The target was a DUF600 family protein from Pseudomonadota.

Target sequence: MSEQGTIEALHHEIGRLIVHDEAFLELPWTSLALVATMRDETTVQLHGYAYLEDGKTEAVTPRASTVAQRFVELHHAARERDPRPWKAALVQIWRSSAKVSFFFEYDDAARWKVTPLNYQTMREELRPK

Starting minibinder sequence: NEDDPDEYVPRRLPNGITVLLPKPGSPPYEVSERRRERYARRYPGLSFEEQQAAFERDLAAGQ

Structure prediction before any mutation:
Amino acid sequence: MSEQGTIEALHHEIGRLIVHDEAFLELPWTSLALVATMRDETTVQLHGYAYLEDGKTEAVTPRASTVAQRFVELHHAARERDPRPWKAALVQIWRSSAKVSFFFEYDDAARWKVTPLNYQTMREELRPK
Amino acid sequence: NEDDPDEYVPRRLPNGITVLLPKPGSPPYEVSERRRERYARRYPGLSFEEQQAAFERDLAAGQ
């Protein structure tokens, strides 16, 4: 009915798609982080981490194309409400509680970018707390 | 998009969406075995810390 209701449904669907994705199903993760950065209205960059039971961290991205599709839809819905929509989204998921949190960056598309120079710091920045 | 040409690979979807996914050899812990092997080939005889420093130097120089 409203863009608010559509956005909430997309948040739920994205969380569901991530936790059921083949990339994560076989990992002993306790929490996940996934970043979606919009490069333009039809180009989305994904990167993510699985934080494992043994304390190790593994860089993992969803295999299913539908996660990227839902982020594009989420961005489109946000644009209908605001001419300056978010540039990057961070999704955090906790296995034990099934909690899913979304954070949106409106100004700096590179806020959560991972590079060879920052990866150790950034993977901790992205860790669900 | 010069920041990303060697870090991500495009995957074109049927509906016209492009997904940029991390390239093999991206941040060390994701490909810890792969990155260690790559570093061993490219920067042989060095500790991991030294290999990381050499990689960072090459990246800054556009290599």

All structures and changes in binding described here were predicted by computation, not measured.

The first candidate carried P28M, Y29F and S32T and was predicted to bind much better than the starting design, which could not be placed reliably on the target. In the binder's loop, Met28 lay against target Val114, Thr115, Pro116 and Tyr119, Phe29 met target His47, Ala59 and Val114, and Thr32 hydrogen-bonded to target Glu58. A flexible methionine and a ring without a hydroxyl plausibly suited this largely nonpolar patch, although their effects were not separated. This candidate became the parent.

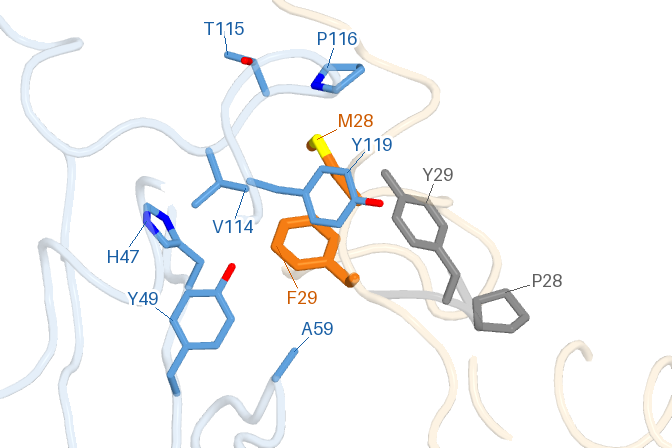
Y29F and P28M near target His47, Val114 and Tyr119, with the earlier binder overlaid on the new pose; old side chains are gray, new ones orange and target residues blue. Dashes in these pictures mark polar contacts in a single prediction; the text counts only contacts that most of the models share.

With I17S, P27Y and F29K, predicted binding was greatly reduced. Binder Ser17 kept isoleucine's contact with target Val72 but not Gln69. Lys29 left the phenylalanine's site for target Tyr119, while binder Tyr27 reached target Val114. Replacing hydrophobic side chains with polar ones was a likely cost.

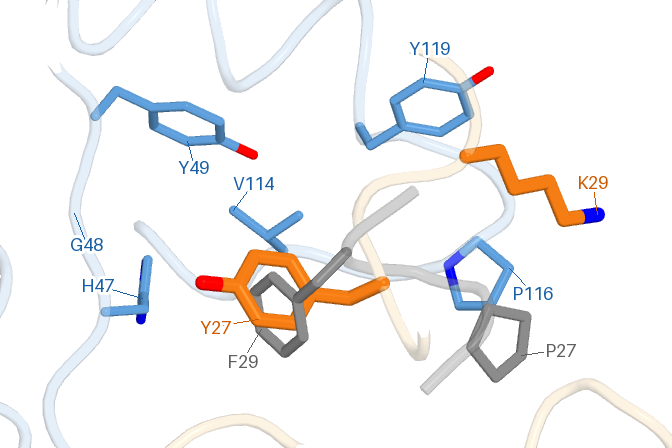
P27Y and F29K near target His47, Val114 and Tyr119, with the parent overlaid on the new pose.

The reversions M28P and T32S gave a much poorer predicted binder, indicating that Met28, Thr32 or both mattered. Local contacts did not explain this: both positions kept their partners, and the Pro28 backbone added a hydrogen bond to target Tyr49. Nearby, however, binder Glu30 and Arg34 lost their respective salt bridges to target Arg123 and Asp54.

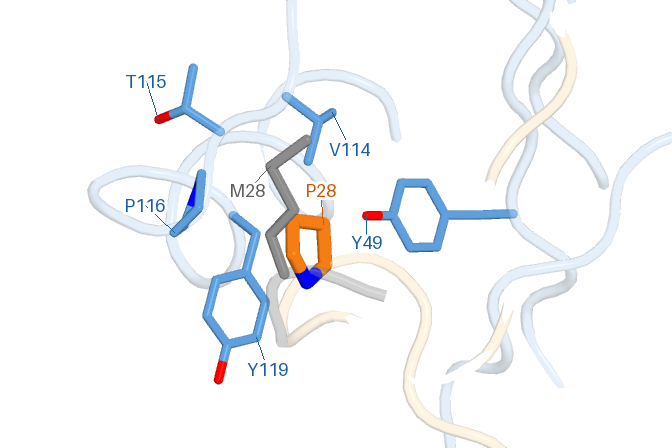
M28P beside target Tyr49, Val114, Pro116 and Tyr119.

Together, D3R, L20K and F55N were predicted to weaken binding severely, and no reliable pose remained. In the parent, Asp3 formed a salt bridge with target Arg39, and Leu20 rested against target Arg39, Thr43 and Gln45. Positive charges at both binder positions may have repelled that arginine. Binder Phe55 had made no persistent target contact.

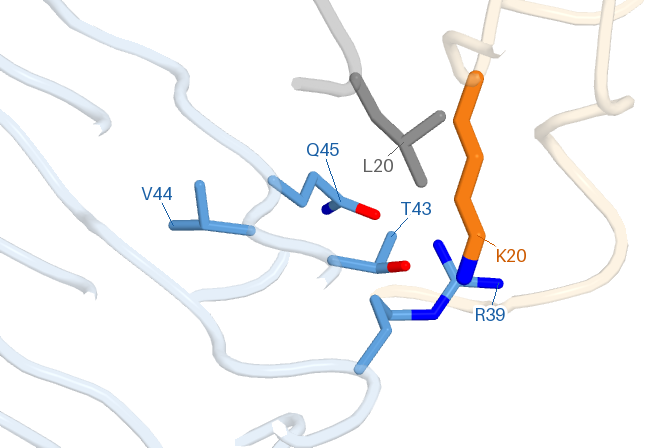
L20K near target Arg39, Thr43 and Gln45, with the candidate overlaid on the parent's pose.

The candidate with D3Y and T32Y was predicted to bind far worse and had no well-defined placement. Tyr3 removed the charge that had paired with target Arg39, and Tyr32 put a bulky ring where threonine had bonded to target Glu58. Either change could have been responsible.

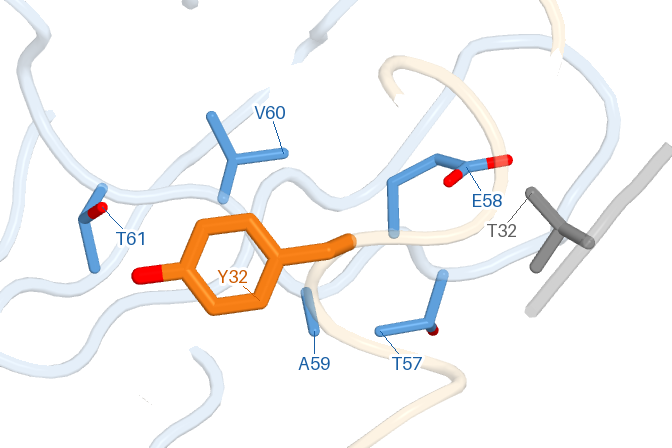
T32Y near target Thr57, Glu58 and Ala59, with the candidate overlaid on the parent's pose.

After I17T, P22R and P27Y, the modelled interface deteriorated sharply. Binder Thr17 only grazed target Val72 and no longer reached Gln69, while Arg22 kept proline's contact with target His47 but not Thr61. Binder Tyr27 settled on target Thr115 and Pro116 as binder Met28 left Pro116, suggesting that the loop neighbours competed for that surface.

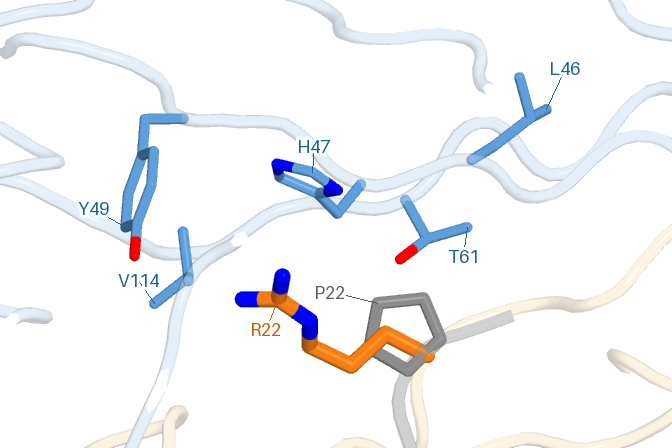
P22R beside target His47, Thr61 and Val114.

I17V, F29M and E30D produced a far poorer predicted binder. Val17 lost target Gln69, and Met29 retained only target Ala59. Binder Glu30 had hydrogen-bonded to target Tyr119 and paired with target Arg123, whereas Asp30 made no lasting contact. Each substitution preserved broad chemical character, so side-chain length and shape appeared to matter too.

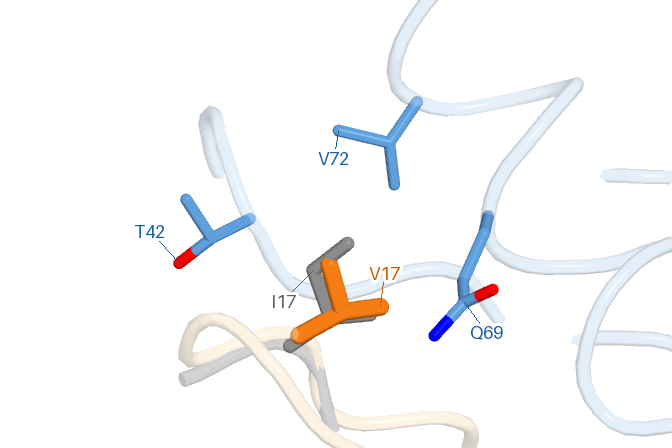
I17V beside target Thr42, Gln69 and Val72.

Predicted binding was strongly reduced by L13P with E30H. Binder Pro13 stayed against target Ser65 but lost Gln69, and His30 merely brushed target Arg123 where glutamate had formed a salt bridge. Histidine lacks the complementary charge, and proline, having no backbone amide hydrogen, may also have disturbed the binder's first strand.

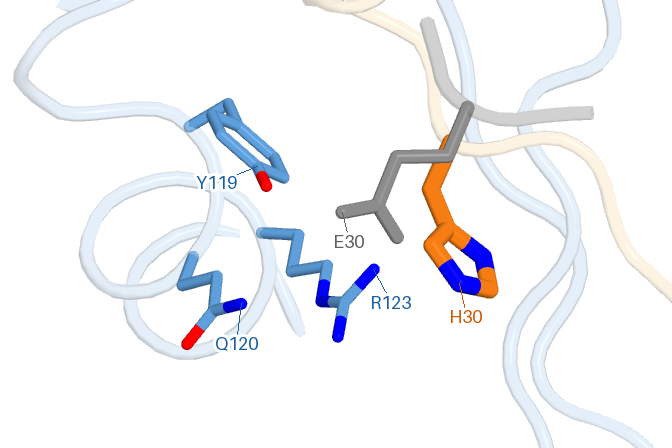
E30H near target Tyr119, Gln120 and Arg123.

A candidate combining I17L, M28P and F29Y was predicted to bind much worse. Binder Leu17 and Pro28 kept the existing contacts and added target Thr42 and Tyr49, respectively. Tyr29, however, touched target Ala59 without His47 or Val114. Its hydroxyl may have fitted poorly there, although the other substitutions could also have contributed.

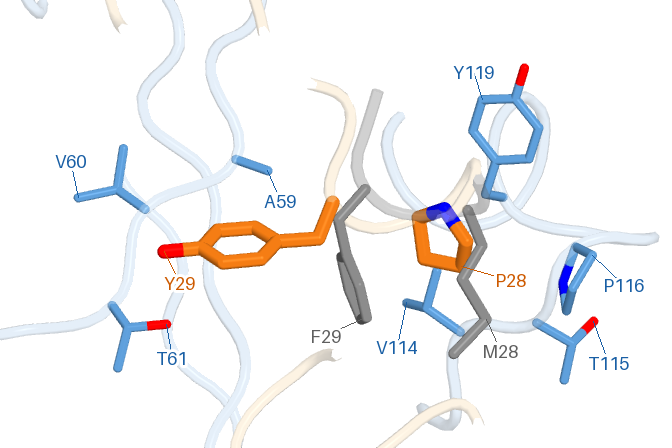
M28P and F29Y near target Ala59, Val114, Pro116 and Tyr119.

Y8L, I17M and T18Q were predicted to weaken binding greatly, leaving the binder's position uncertain. Leucine could not reproduce the hydrogen bond from binder Tyr8 to target Gln45. Binder Thr18 had paired its backbone with target Thr42 and Val44. Because isoleucine and threonine are β-branched and favor strands, replacing both may have loosened this pairing.

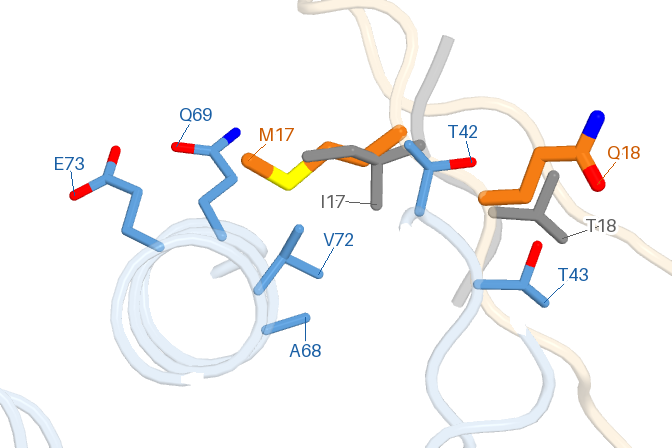
I17M and T18Q near target Thr42, Thr43, Gln69 and Val72.

The modelled interface deteriorated markedly with P22A, P27Y and T32S. The binder's Ala22 backbone bonded to target Leu46 and Thr61, and Ser32 still bonded to target Glu58. Tyr27, replacing a largely unengaged proline, spread across target His47, Gly48, Tyr49, Ala59 and Val114. Binder Met28 meanwhile left target Val114, Thr115 and Pro116, so the new contacts apparently came at the expense of a better loop arrangement.

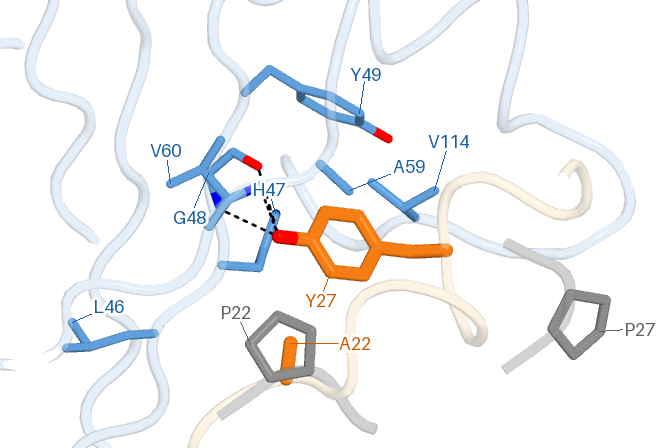
P27Y and P22A near target Leu46, His47 and Tyr49, with the parent overlaid on the new pose.

Introducing P27I, M28L and E30V yielded a much poorer predicted binder. Leu28 retained only target Val114 from methionine's patch, and neither Ile27 nor Val30 engaged the target consistently. Hydrophobicity alone seemed not to replace methionine's reach or glutamate's salt bridge to target Arg123.

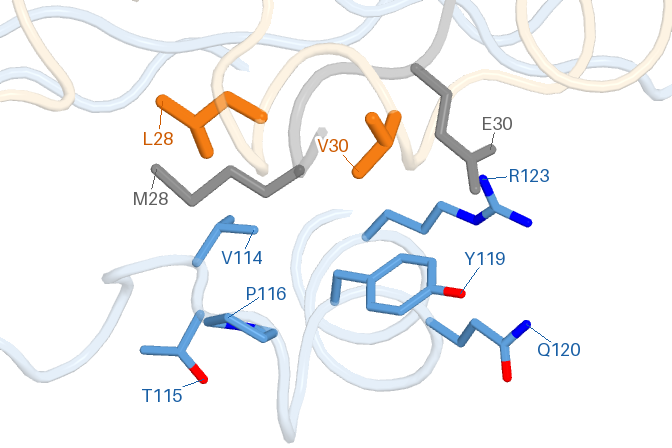
M28L and E30V near target Val114, Tyr119 and Arg123.

For T18E with P22R, predicted binding was much reduced. Binder Glu18 preserved the backbone pairing but lost threonine's contact with target Thr43. Arg22 bonded to the backbone of target Val114 instead of resting on target His47 and Thr61, and binder Phe29 also lost His47. Looser packing around that histidine may have outweighed the new bond.

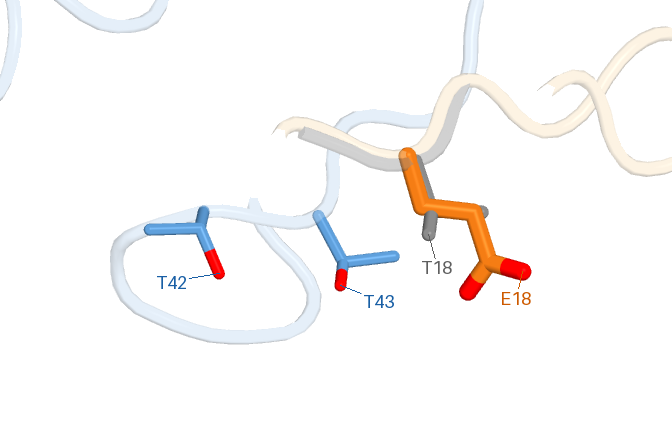
T18E beside target Thr42 and Thr43.

The candidate carrying I17T and F29K was predicted to bind far worse, and its pose shifted. Binder Thr17 only skimmed the surface around target Gln69 and Val72, while Lys29 made glancing contact with target Ala59 and Thr61. This again suggested a need for hydrophobic bulk at one or both positions.

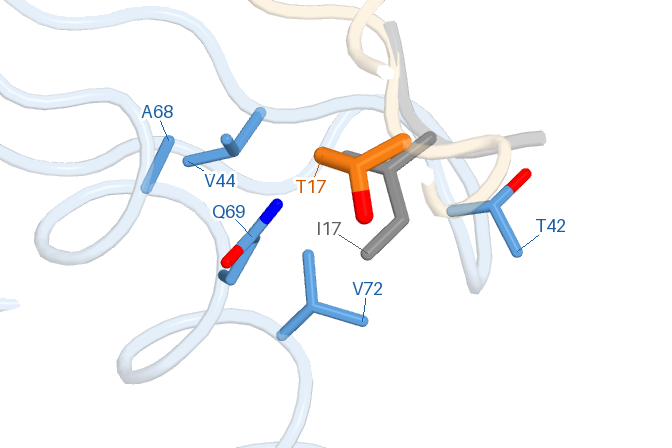
I17T near target Val44, Gln69 and Val72.

R11E, I17S and P22R were jointly predicted to weaken binding severely, and no dependable complex emerged. The substitutions removed the arginine that had bonded to the backbone of target Arg63, the isoleucine against target Gln69 and Val72, and the proline against target His47 and Thr61. The loss could not be assigned to any single change.

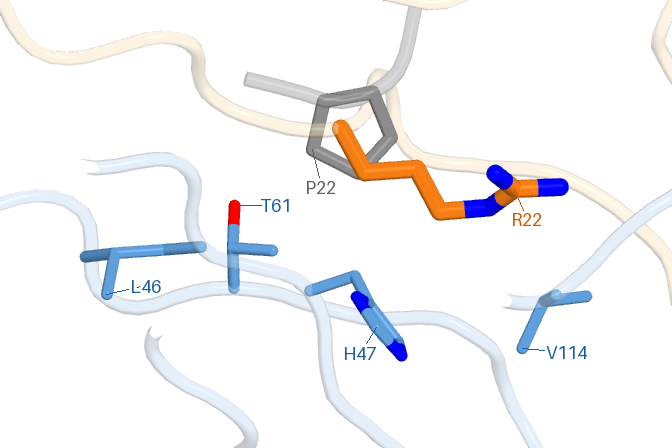
P22R near target Leu46, His47 and Thr61.

With L20E and F29I, the modelled interface deteriorated greatly. Binder Glu20 kept leucine's contacts and added a salt bridge to target Arg39 and a hydrogen bond to target Gln45. Yet binder Asp3 and Tyr8 lost their corresponding bonds to those residues, so the net gain was probably small. Ile29 scarcely reached target Ala59 and left the rest of phenylalanine's site.

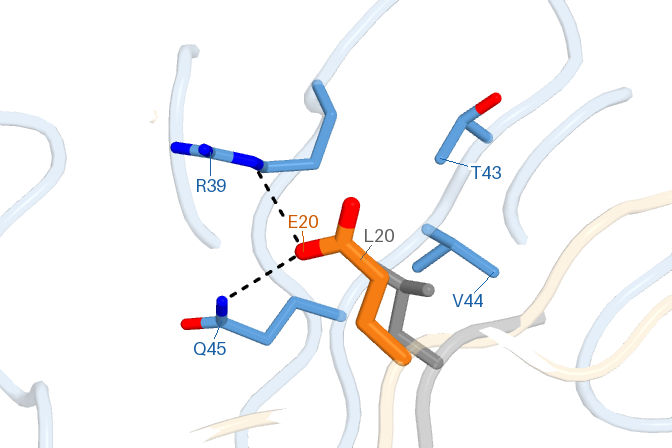
L20E beside target Arg39, Thr43 and Gln45.

The candidate with L21F and R34Y was predicted to bind better and became the parent. Binder Phe21 rested on target Thr61, which leucine had only brushed. In the binder's first helix, Tyr34 exchanged arginine's salt bridge to target Asp54 for a hydrogen bond, kept target Leu52, and contacted target Leu27 and Pro28 instead of Glu58. Fuller packing by either or both rings plausibly explained the gain.

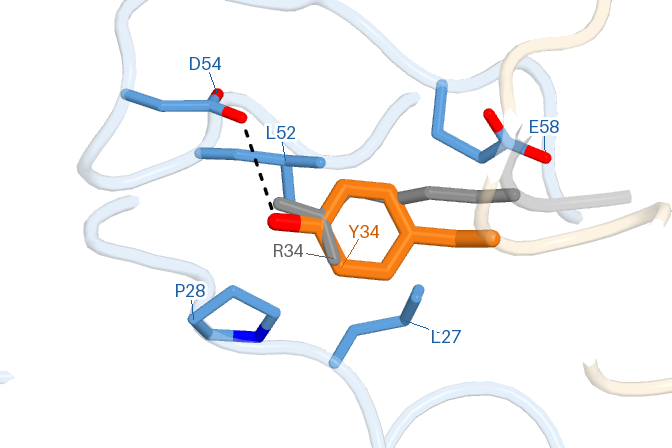
R34Y beside target Leu27, Pro28, Leu52 and Asp54.

On this parent, L20H and R38Y gave a far poorer predicted binder. His20 maintained the backbone pairing but lost target Thr43, and binder Tyr8 lost its hydrogen bond to target Gln45. Tyr38 lay against target Glu26, giving up arginine's bond to the backbone of target Ala23. Poorer strand packing or the lost helix contact could have been the cause.

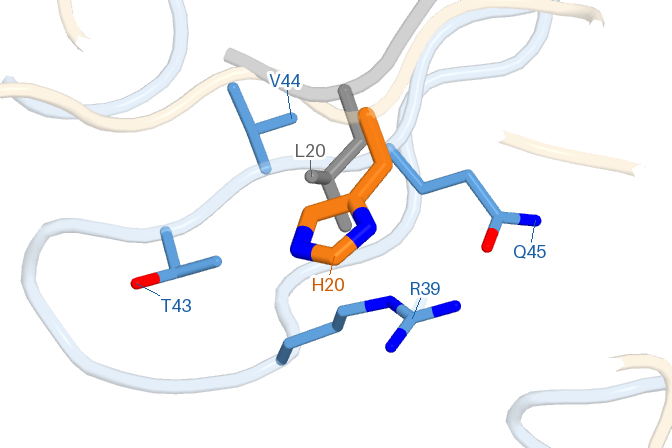
L20H beside target Arg39, Thr43 and Gln45.

The best design overall carried L21F, P28M, Y29F, S32T and R34Y and was predicted to bind much better than the starting design.

Final sequence: NEDDPDEYVPRRLPNGITVLFPKPGSPMFEVTEYRRERYARRYPGLSFEEQQAAFERDLAAGQ

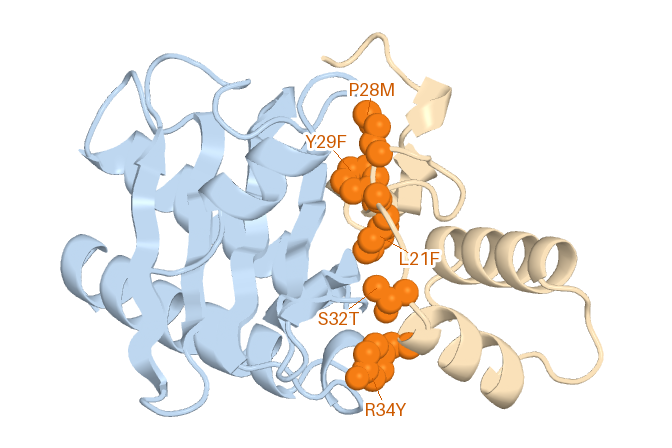
The final complex, with the target pale blue, the binder pale orange and side chains that differ from the start as orange spheres.

The predictions favored a binder whose strand paired, through positions 18 and 20, with the backbone of target Thr42, Val44 and Leu46. Around this pairing they favored Thr18 and nonpolar side chains: Ile17 against target Gln69 and Val72, Leu20 across target Arg39, Thr43 and Gln45, and Phe21 and Pro22 at target Thr61. The preferred loop offered a long, flexible Met28 to target Val114, Thr115 and Pro116, an aromatic Phe29 to target His47 and Ala59, an acidic Glu30 to target Arg123, and the small, hydroxyl-bearing Thr32 to target Glu58. On the binder's helix, Tyr34 combined packing with a hydrogen bond to target Asp54, and Arg38 bonded to the target backbone.

The predictions disfavored candidates with smaller or polar residues at binder position 17, charges at 20, 22 or 29, bulky residues at 27, or a shorter or neutral side chain at 30. Because substitutions were made in groups, these individual preferences remained inferences. New contacts that displaced established ones often accompanied worse predicted binding.